Student: The target is a lipocalin-like domain-containing protein: MIACSNNQNMLVGKWKLVNTSSPQRMNKSLEKGLIWEFNEDNTYTSSSFEGVNSQGGWRAEGSILYMTDAGIADKDNTVGEMEMIKLTEDNLTVRISNGHDWIDLMFQKMIE

The starting antibody Fv is: VH: EVTLKESGPALVKPTQTLTLTCTFSGFGAFDMFGTFGWIRQPPGKALEWLANIDTENDKYYNPSLKNRLTISKDTSKNQVVLTMTNMDPVDTATYYCAREEVLKETVWGQGTMVTVSS VL: DIQMTQSPSSLSASVGDRVTITCLASEDIDDFLAWYQQKPGKAPKLLIYAADRLQSGVPSRFSGSGSGTDYTLTISSLQPEDFATYYCQQYDSDLWTFGGGTKVEIK

Predicted starting complex, target first:
């Protein structure tokens, strides 16, 4: 799928959380400078200015971003399945939904 | 689907340290922003919150028990661990682990009964 | 931290009665409120989350309502299996707080 390859290339890099649709739920992540780093080897790191929060594997398939935990390396260990409602070279917005409620997280790509 | 299972000793002597493990499995899409917590209930009494650990590894403790509690998370083992020092017979209770997901859903384990006696 | 005041502490009711239980938070908890049912010797069972969302497998006679600081659990027609103790819990803050419980007893 051409779209999957393009999205994976665009995602590689460091992304800082800059806004959210629900500040009450995500205020700590905003204040601590949540960063997602997606690597070419399909590994990711979630971190803040205080250090690494978690790490694991990632992949993009169509408009869906999948993230897994480094703990139990099983395909059933997905810790994040989110719709990418915006993806450009500089901006990523993902939507987390459970069918009743949703939250949008807006990231900016960090300057190198 | 998400499941939580508590494990640890059923009997502890006064002054000993209690270590409880919560093993979690079946993570959903939103677990990266979830908070794990420990709650206890002495026989015939109300539920009492003990400690939380969030995605950023920040730890929060019941102020009345703060000096006795330590919570940690080992994602390589899918475990959340609670340690409580200097156990006393008044700490006899059922201990539960629970998880709150960022979209307001909560899940509890079955609980484990801990008796503190000589 | 956020104080949760649950009322009443106990009530007596008959099968078929409509029962309401209230929880007051000391500050706005933005619908981060859960209701639990607990029977003697059993773990608490989640009934309602996010103030008004019914947990899977819970009968539709249970409902939650309210917002801000004021929240209510309603049982529209009490059944024999509903005689239990009910707890509210806020999870808006990092320090979770439970109400004191409401024991629902047979008249």
């Amino acid at each position: 799928m051409i779209a999957c390859s393009n999205n994976q290339n665009m995602l590689v890099g460091k992304w800082k959380l800059v806004n959210t649709s629900s500040p009450q739920r995500m205020n700590k992540s905003l204040e601590k400078g949540l960063i997602w780093e997606f690597n070419e080897d399909n590994t990711y790191t979630s971190s803040s200015f205080e250090g690494v929060n978690s790490q694991g594997g990632w992949r993009a398939e169509g408009s869906i971003l999948y993230m897994t935990d480094a703990g139990i390396a099983d395909k059933d260990n997905t810790v994040g399945e989110m719709e990418m409602i915006k993806l450009t070279e500089d901006n990523l917005t993902v939507r987390i939904s459970n069918g009743h409620d949703w939250i949008d997280l807006m990231f900016q790509k960090m300057i190198e | 689907e998400v499941t939580l299972k508590e494990s640890g000793p059923a009997l502890v002597k006064p002054t000993q340290t209690l270590t409880l493990t919560c093993t979690f499995s079946g993570f959903g899409a939103f677990d990266m922003f979830g908070t794990f917590g420990w709650i206890r209930q002495p026989p015939g009494k109300a539920l009492e919150w003990l400690a939380n650990i969030d995605t950023e590894n920040d730890k929060y403790y019941n102020p009345s028990l703060k000096n006795r509690l330590t919570i940690s998370k080992d994602t390589s083992k899918n475990q959340v661990v609670l340690t409580m020092t200097n156990m006393d017979p008044v700490d006899t209770a059922t201990y539960y682990c629970a998880r709150e997901e960022v979209l307001k859903e909560t899940v509890w384990g079955q609980g484990t009964m801990v008796t503190v006696s000589s | 931290d956020i104080q949760m005041t649950q009322s009443p502490s106990s009530l007596s009711a008959s099968v078929g009665d409509r029962v309401t239980i209230t929880c007051l938070a000391s500050e706005d908890i933005d619908d981060f409120l859960a209701w639990y049912q607990q029977k003697p010797g059993k773990a608490p069972k989640l009934l309602i989350y996010a103030a008004d969302r019914l947990q899977s497998g819970v009968p539709s006679r249970f409902s939650g309502s309210g917002s801000g600081t004021d929240y209510t659990l309603t049982i529209s027609s009490l059944q024999p299996e509903d005689f239990a103790t009910y707890y509210c819990q806020q999870y808006d803050s990092d320090l979770w707080t439970f109400g004191g419980g409401t024991k629902v007893e047979i008249k």

Every structure here, and every gain, loss or lack of change in binding, is computed rather than measured.

Numbering sequentially along each chain, heavy F30 rests against target I96, S97 and N98. How does heavy F30M affect the favourability of binding?

Tutor: Predicted binding is essentially unaffected. Methionine keeps only target I96, suggesting that the ring's other contacts bring little net benefit. The starting design remains our reference, the best so far.

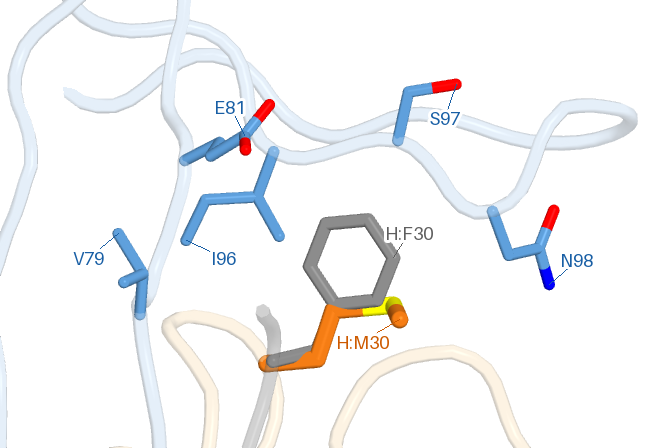
Heavy F30M near target I96, S97 and N98, with the old side chain gray, the new one orange and target residues blue. Here and below, any dashes link polar atoms that lie close in one sampled model; the text goes by what most predictions agree on, which may be fewer bonds.

Student: Light F32 lies against target R25. Would light F32M be an upgrade?

Tutor: No, the prediction is more of a wash. Methionine leaves target R25 and just grazes Q24, so an aromatic ring seems optional here.

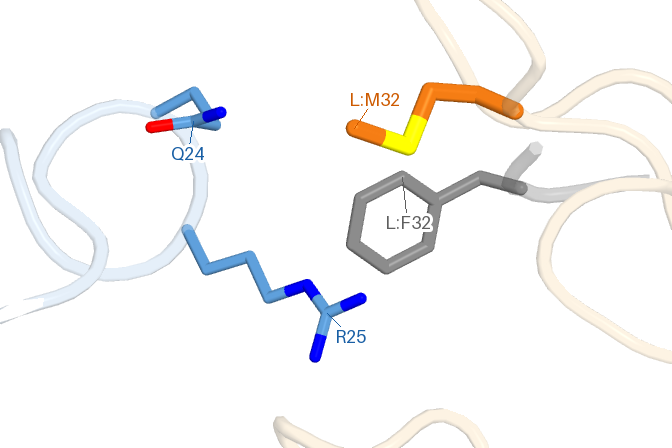
Light F32M beside target Q24 and R25.

Student: Back to heavy F30, on target I96, S97 and N98. Is heavy F30A favourable or unfavourable?

Tutor: Favourable, as modelled, and this mutant becomes the reference. Alanine hardly reaches target I96, but heavy F27, A29 and E56 gain contacts with target D69, M82 and K28, respectively. Removing bulk may let the surrounding residues settle closer.

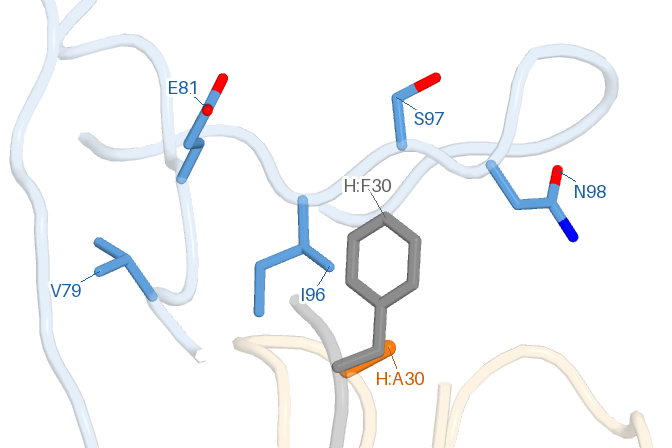
Heavy F30A near target I96, S97 and N98.

Student: Heavy D58 forms salt bridges with target K28 and K32, close to the like-charged E50. My budget covers only improvements. Does heavy D58N qualify?

Tutor: It doesn't; predicted binding goes down. Asparagine touches both lysines and hydrogen-bonds to target K32, but the pose shifts and heavy D54 also loses its bridge to target K28. Attraction to the lysines probably outweighs repulsion from the glutamate.

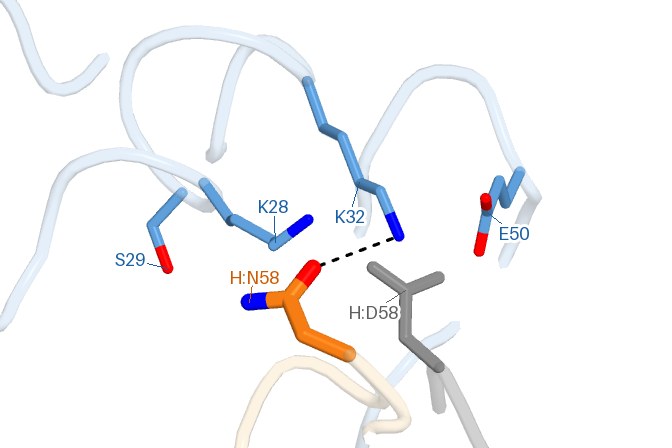
Heavy D58N with target K28, K32 and E50.

Student: Heavy F27 contacts target D69, while light Y49 brushes target N98 and D101. What do heavy F27N and light Y49H together do to binding?

Tutor: It is predicted to weaken. Heavy N27 hydrogen-bonds to the backbone of target N77 and G80, and light H49 has no lasting contact. The new bonds may not repay the cost of shedding water, but either substitution could be responsible.

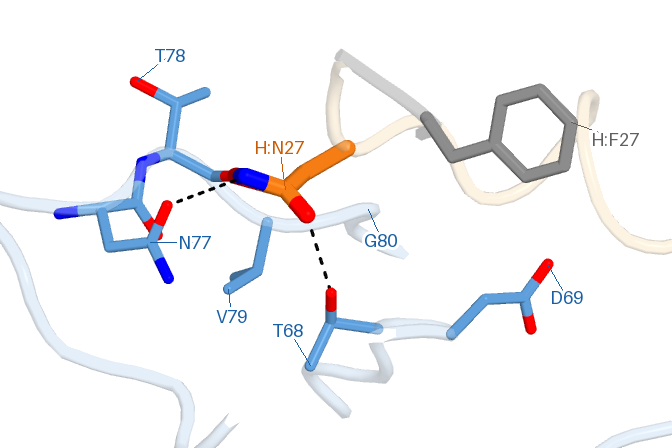
Heavy F27N near target D69, N77 and G80.

Student: Heavy T55 only grazes target N53. Suppose someone swaps in heavy T55A. Is that an upgrade?

Tutor: No, computed binding is about level. Alanine makes the same faint contact, so threonine's hydroxyl apparently contributes little.

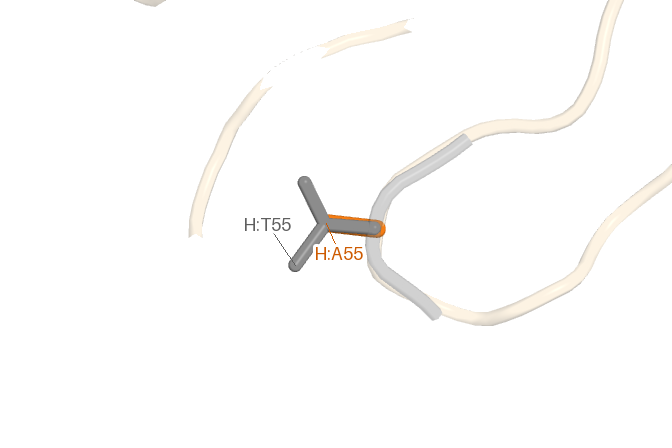
Heavy T55A, with no target residue close enough to draw.

Student: With heavy T55 still skimming target N53, heavy E101 has a backbone hydrogen bond with target R25. Is heavy T55Y plus heavy E101N favourable or unfavourable?

Tutor: Favourable in the prediction, so both enter the reference. Tyrosine hydrogen-bonds to target S29, while asparagine scarcely meets target R25. Heavy E56 and E105 gain hydrogen bonds to target S48 and N98, respectively. Tyrosine's reach may help, though this mutant cannot separate the substitutions.

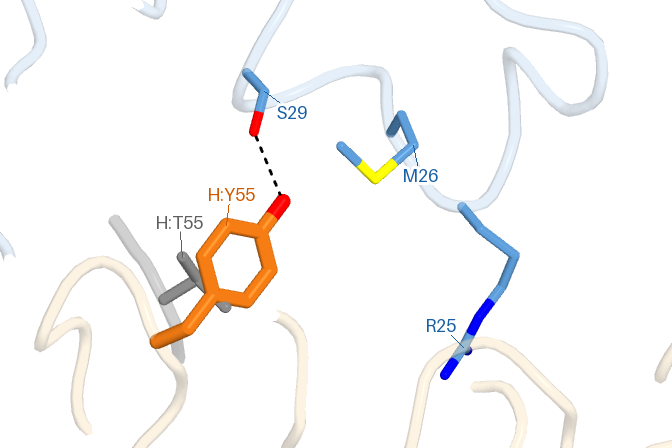
Heavy T55Y with target R25, M26 and S29.

Student: Heavy L103 nestles against target I96, S97, N98, D101 and W102. Does heavy L103H earn a place in my budget?

Tutor: It doesn't; expected affinity falls. Histidine keeps those contacts except target D101, while heavy Y55 loses its bond to target S29 and light F32 leaves target R25. This partly hydrophobic patch probably suits leucine better than a polar ring.

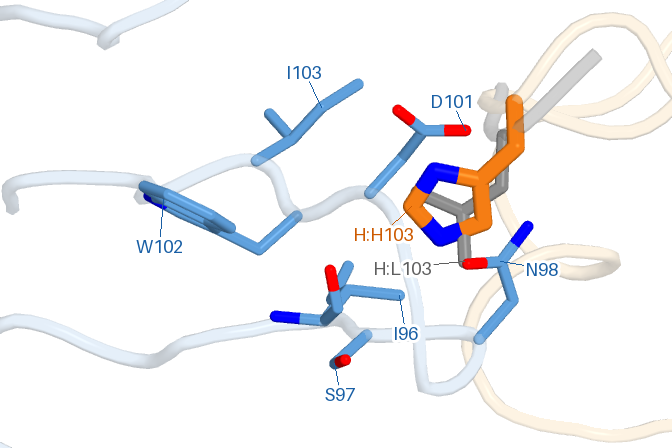
Heavy L103H among target I96, N98, D101 and W102.

Student: Heavy Y55 hydrogen-bonds to target S29. How does binding respond to heavy Y55L?

Tutor: Its computed strength goes down. Leucine cannot make that bond and merely brushes target N53. Heavy E56 also loses its bond to target S48, although light D94 gains a salt bridge with target K28. This suggests that tyrosine itself matters, perhaps through its far-reaching hydroxyl.

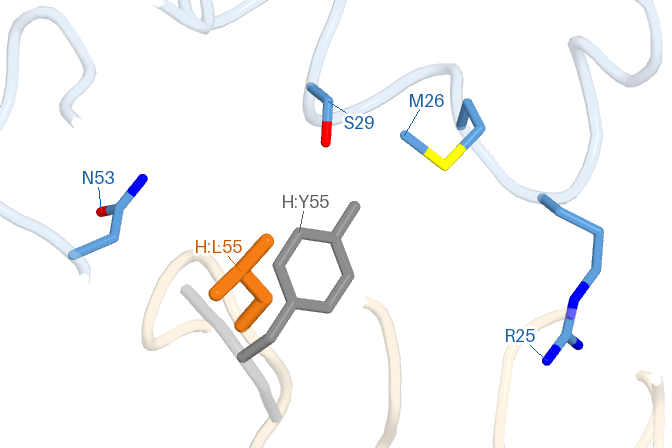
Heavy Y55L near target S29 and N53.

Student: Light R53 forms a salt bridge with target D101. Would light R53S be a step up?

Tutor: No, it is modelled as a wash. Serine makes no stable contact with the target. The lost bridge may be worth little, as is common when water competes for the charges.

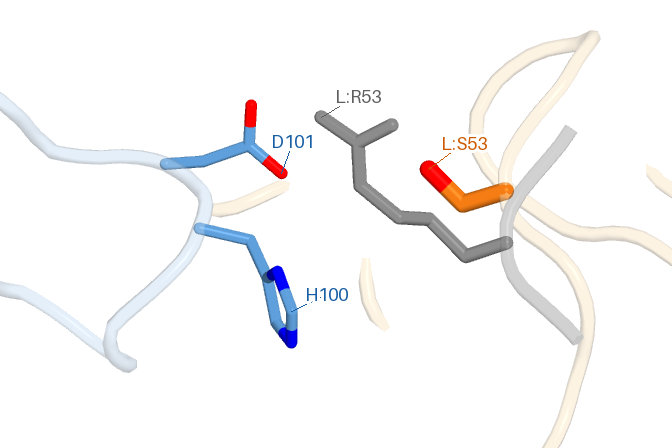
Light R53S beside target H100 and D101.

Student: Heavy Y55 bonds to target S29, and heavy E56 touches target K32 and hydrogen-bonds to S48. Are heavy Y55L and E56R together favourable or unfavourable?

Tutor: Unfavourable, by prediction. Leucine makes only glancing contacts. Arginine lies along target S29, K32, S48 and N53, bonding to the S29 backbone, but the pose shifts and heavy D54 and D58 lose their bridges to target K28. Positive charge may be unwelcome beside the lysines, though the leucine substitution already hurts alone.

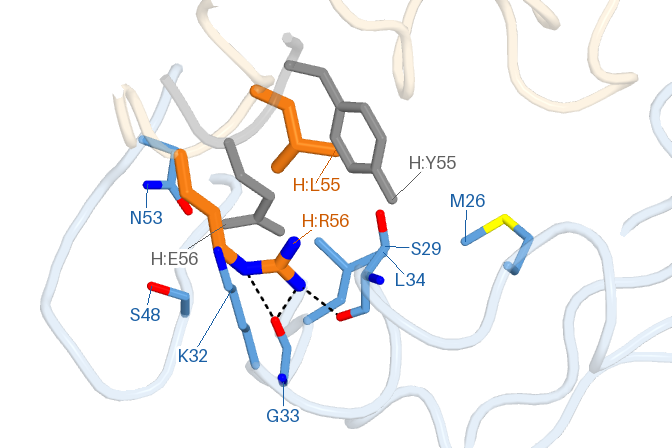
Heavy E56R and Y55L with target S29, K32, S48 and N53.

Student: Heavy G26 has no regular partner, and heavy F27 now just skims target I72 and T78. Does heavy G26A with heavy F27H qualify as an improvement?

Tutor: It doesn't; predicted binding is flat. Alanine finds no partner either, and histidine grazes target V79. Both positions seem peripheral in this reference.

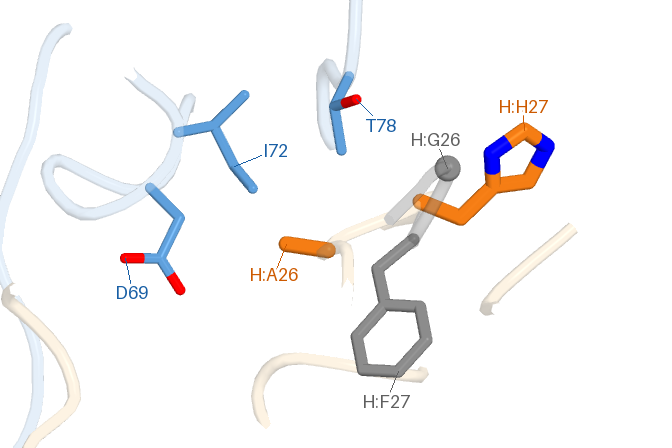
Heavy F27H and G26A near target D69, I72 and T78.

Student: Heavy R99 makes no lasting target contact, while light R53 pairs with target D101. How do heavy R99N and light R53K jointly affect binding?

Tutor: The estimate hardly moves. Asparagine stays clear of the target, and lysine preserves the salt bridge. Heavy N101 gains a backbone hydrogen bond with target R25, and light D94 a bridge to target K28. The contacts don't explain why these additions bring no benefit.

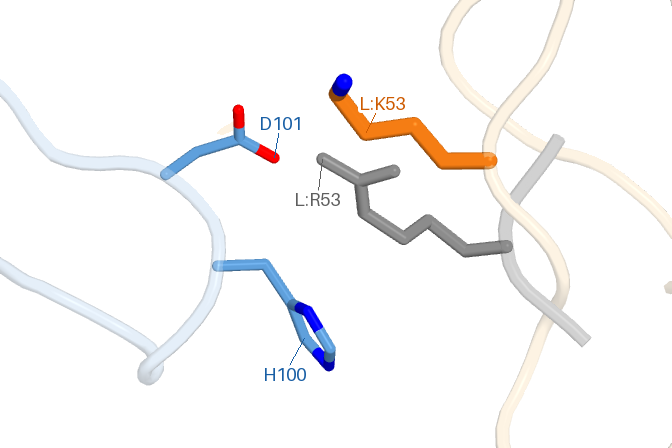
Light R53K beside target H100 and D101.

Student: Heavy E56 touches target K32 and bonds to target S48. Would swapping in heavy E56Y be an upgrade?

Tutor: Yes, a predicted upgrade, and it joins the reference. Tyrosine spreads across target K28, S29, K32, S48 and N53 and hydrogen-bonds to S29. Heavy Y55 trades that serine for bonds to target S46 and S54. Heavy F33 and L103 lose contact with target I96, but having the tyrosines span helix and strands plausibly more than compensates.

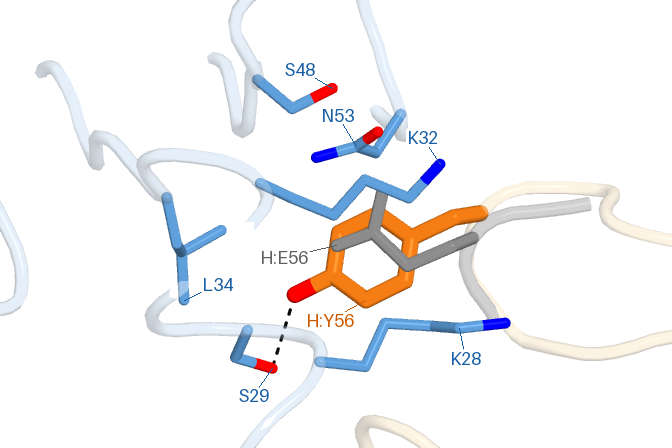
Heavy E56Y against target K28, S29, K32, S48 and N53.

Student: Heavy F33 sits among target M26, L34, W36 and L105. Is heavy F33N favourable or unfavourable?

Tutor: Unfavourable for computed binding. Of those partners asparagine keeps only target M26, adding a hydrogen bond to S29. A small polar group probably cannot replace a ring in this hydrophobic cluster.

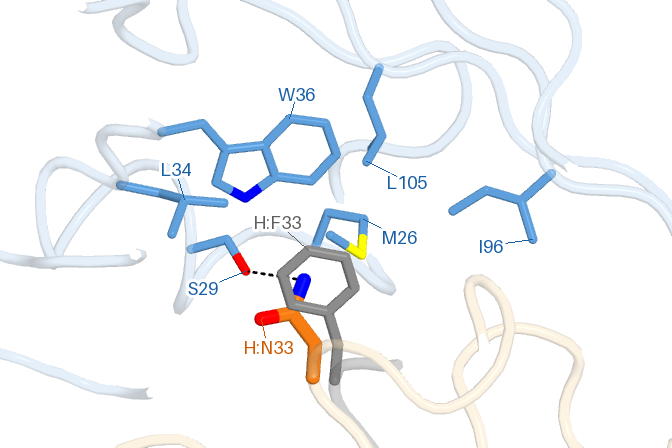
Heavy F33N among target M26, S29, L34, W36 and L105.

Student: Heavy A30 brushes target I96, and heavy V102 contacts target M26, I96 and I103. Is heavy A30E with heavy V102I worth my budget?

Tutor: No, expected binding is flat. Glutamate only skims target I96 and S97, while isoleucine keeps valine's partners and adds target L105. Both seem tolerated, although opposing effects could cancel.

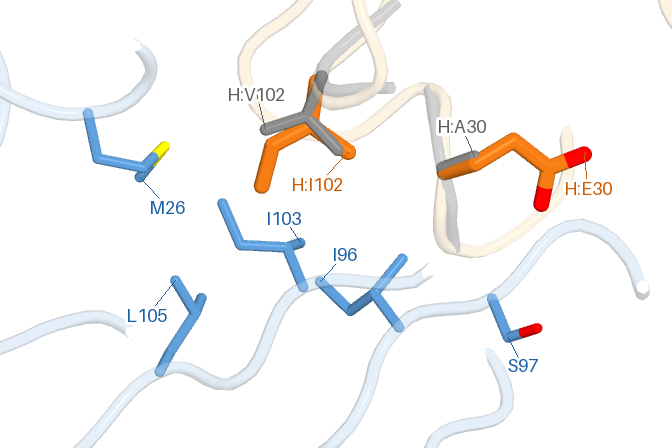
Heavy V102I and A30E with target M26, I96, S97, I103 and L105.

Student: Heavy A29 rests on target G80, E81 and I96. What happens to binding with heavy A29P?

Tutor: It is predicted to stay much the same. Proline retains only target E81, so the other contacts may be dispensable, or its rigidity may offset their loss.

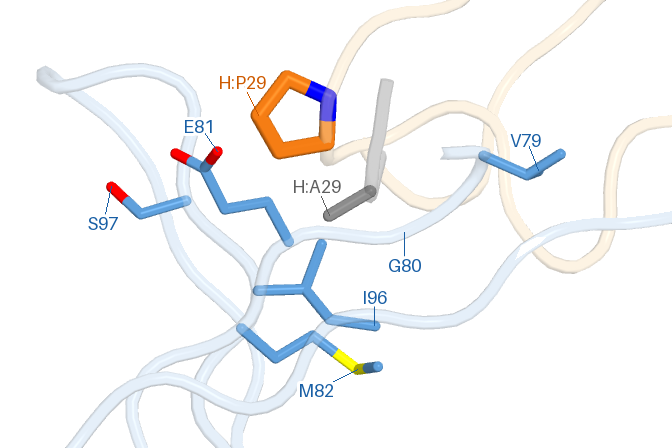
Heavy A29P near target G80, E81 and I96.

Student: Which design ranks highest overall?

Tutor: The mutant carrying heavy F30A, T55Y, E56Y and E101N, with the light chain unchanged. Its predicted binding is far better than the starting design's, and its interface is modelled with confidence: VH: EVTLKESGPALVKPTQTLTLTCTFSGFGAADMFGTFGWIRQPPGKALEWLANIDYYNDKYYNPSLKNRLTISKDTSKNQVVLTMTNMDPVDTATYYCARENVLKETVWGQGTMVTVSS VL: DIQMTQSPSSLSASVGDRVTITCLASEDIDDFLAWYQQKPGKAPKLLIYAADRLQSGVPSRFSGSGSGTDYTLTISSLQPEDFATYYCQQYDSDLWTFGGGTKVEIK

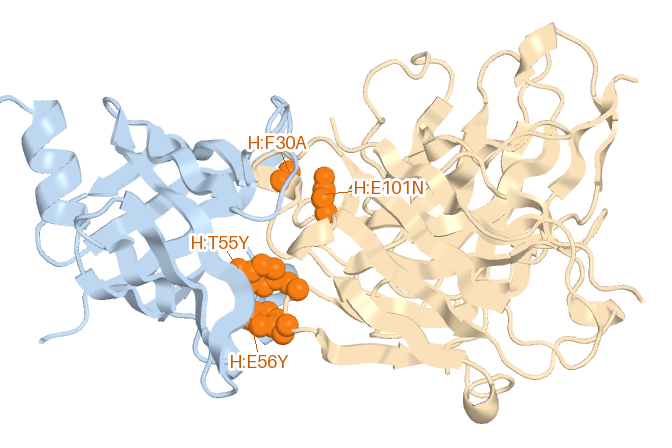
The final complex, with the target pale blue, the binder pale orange and side chains that differ from the start as orange spheres.

Student: What does this target want from a binder?

Tutor: The predictions favour hydrophobic side chains on its nonpolar surface: phenylalanine at heavy 33 against target M26, L34, W36 and L105, and leucine at heavy 103 beside target W102 and I103. Heavy M32 and V102 also cover nonpolar residues, though no mutant isolates their contributions. Tyrosines are preferred at heavy 55 and 56, where they pack and hydrogen-bond to target serines, and aspartate at heavy 58 pairs with target K28 and K32, alongside heavy D54's bridge to K28. At heavy 30, alanine fares better than phenylalanine or methionine, while light 32 and 53 appear tolerant.

The predictions argue against polar replacements at heavy 33 or 103, leucine at heavy 55 and neutralising heavy D58. Arginine at heavy 56 is also suspect, as are heavy F27N and light Y49H, but each appears only in a double mutant.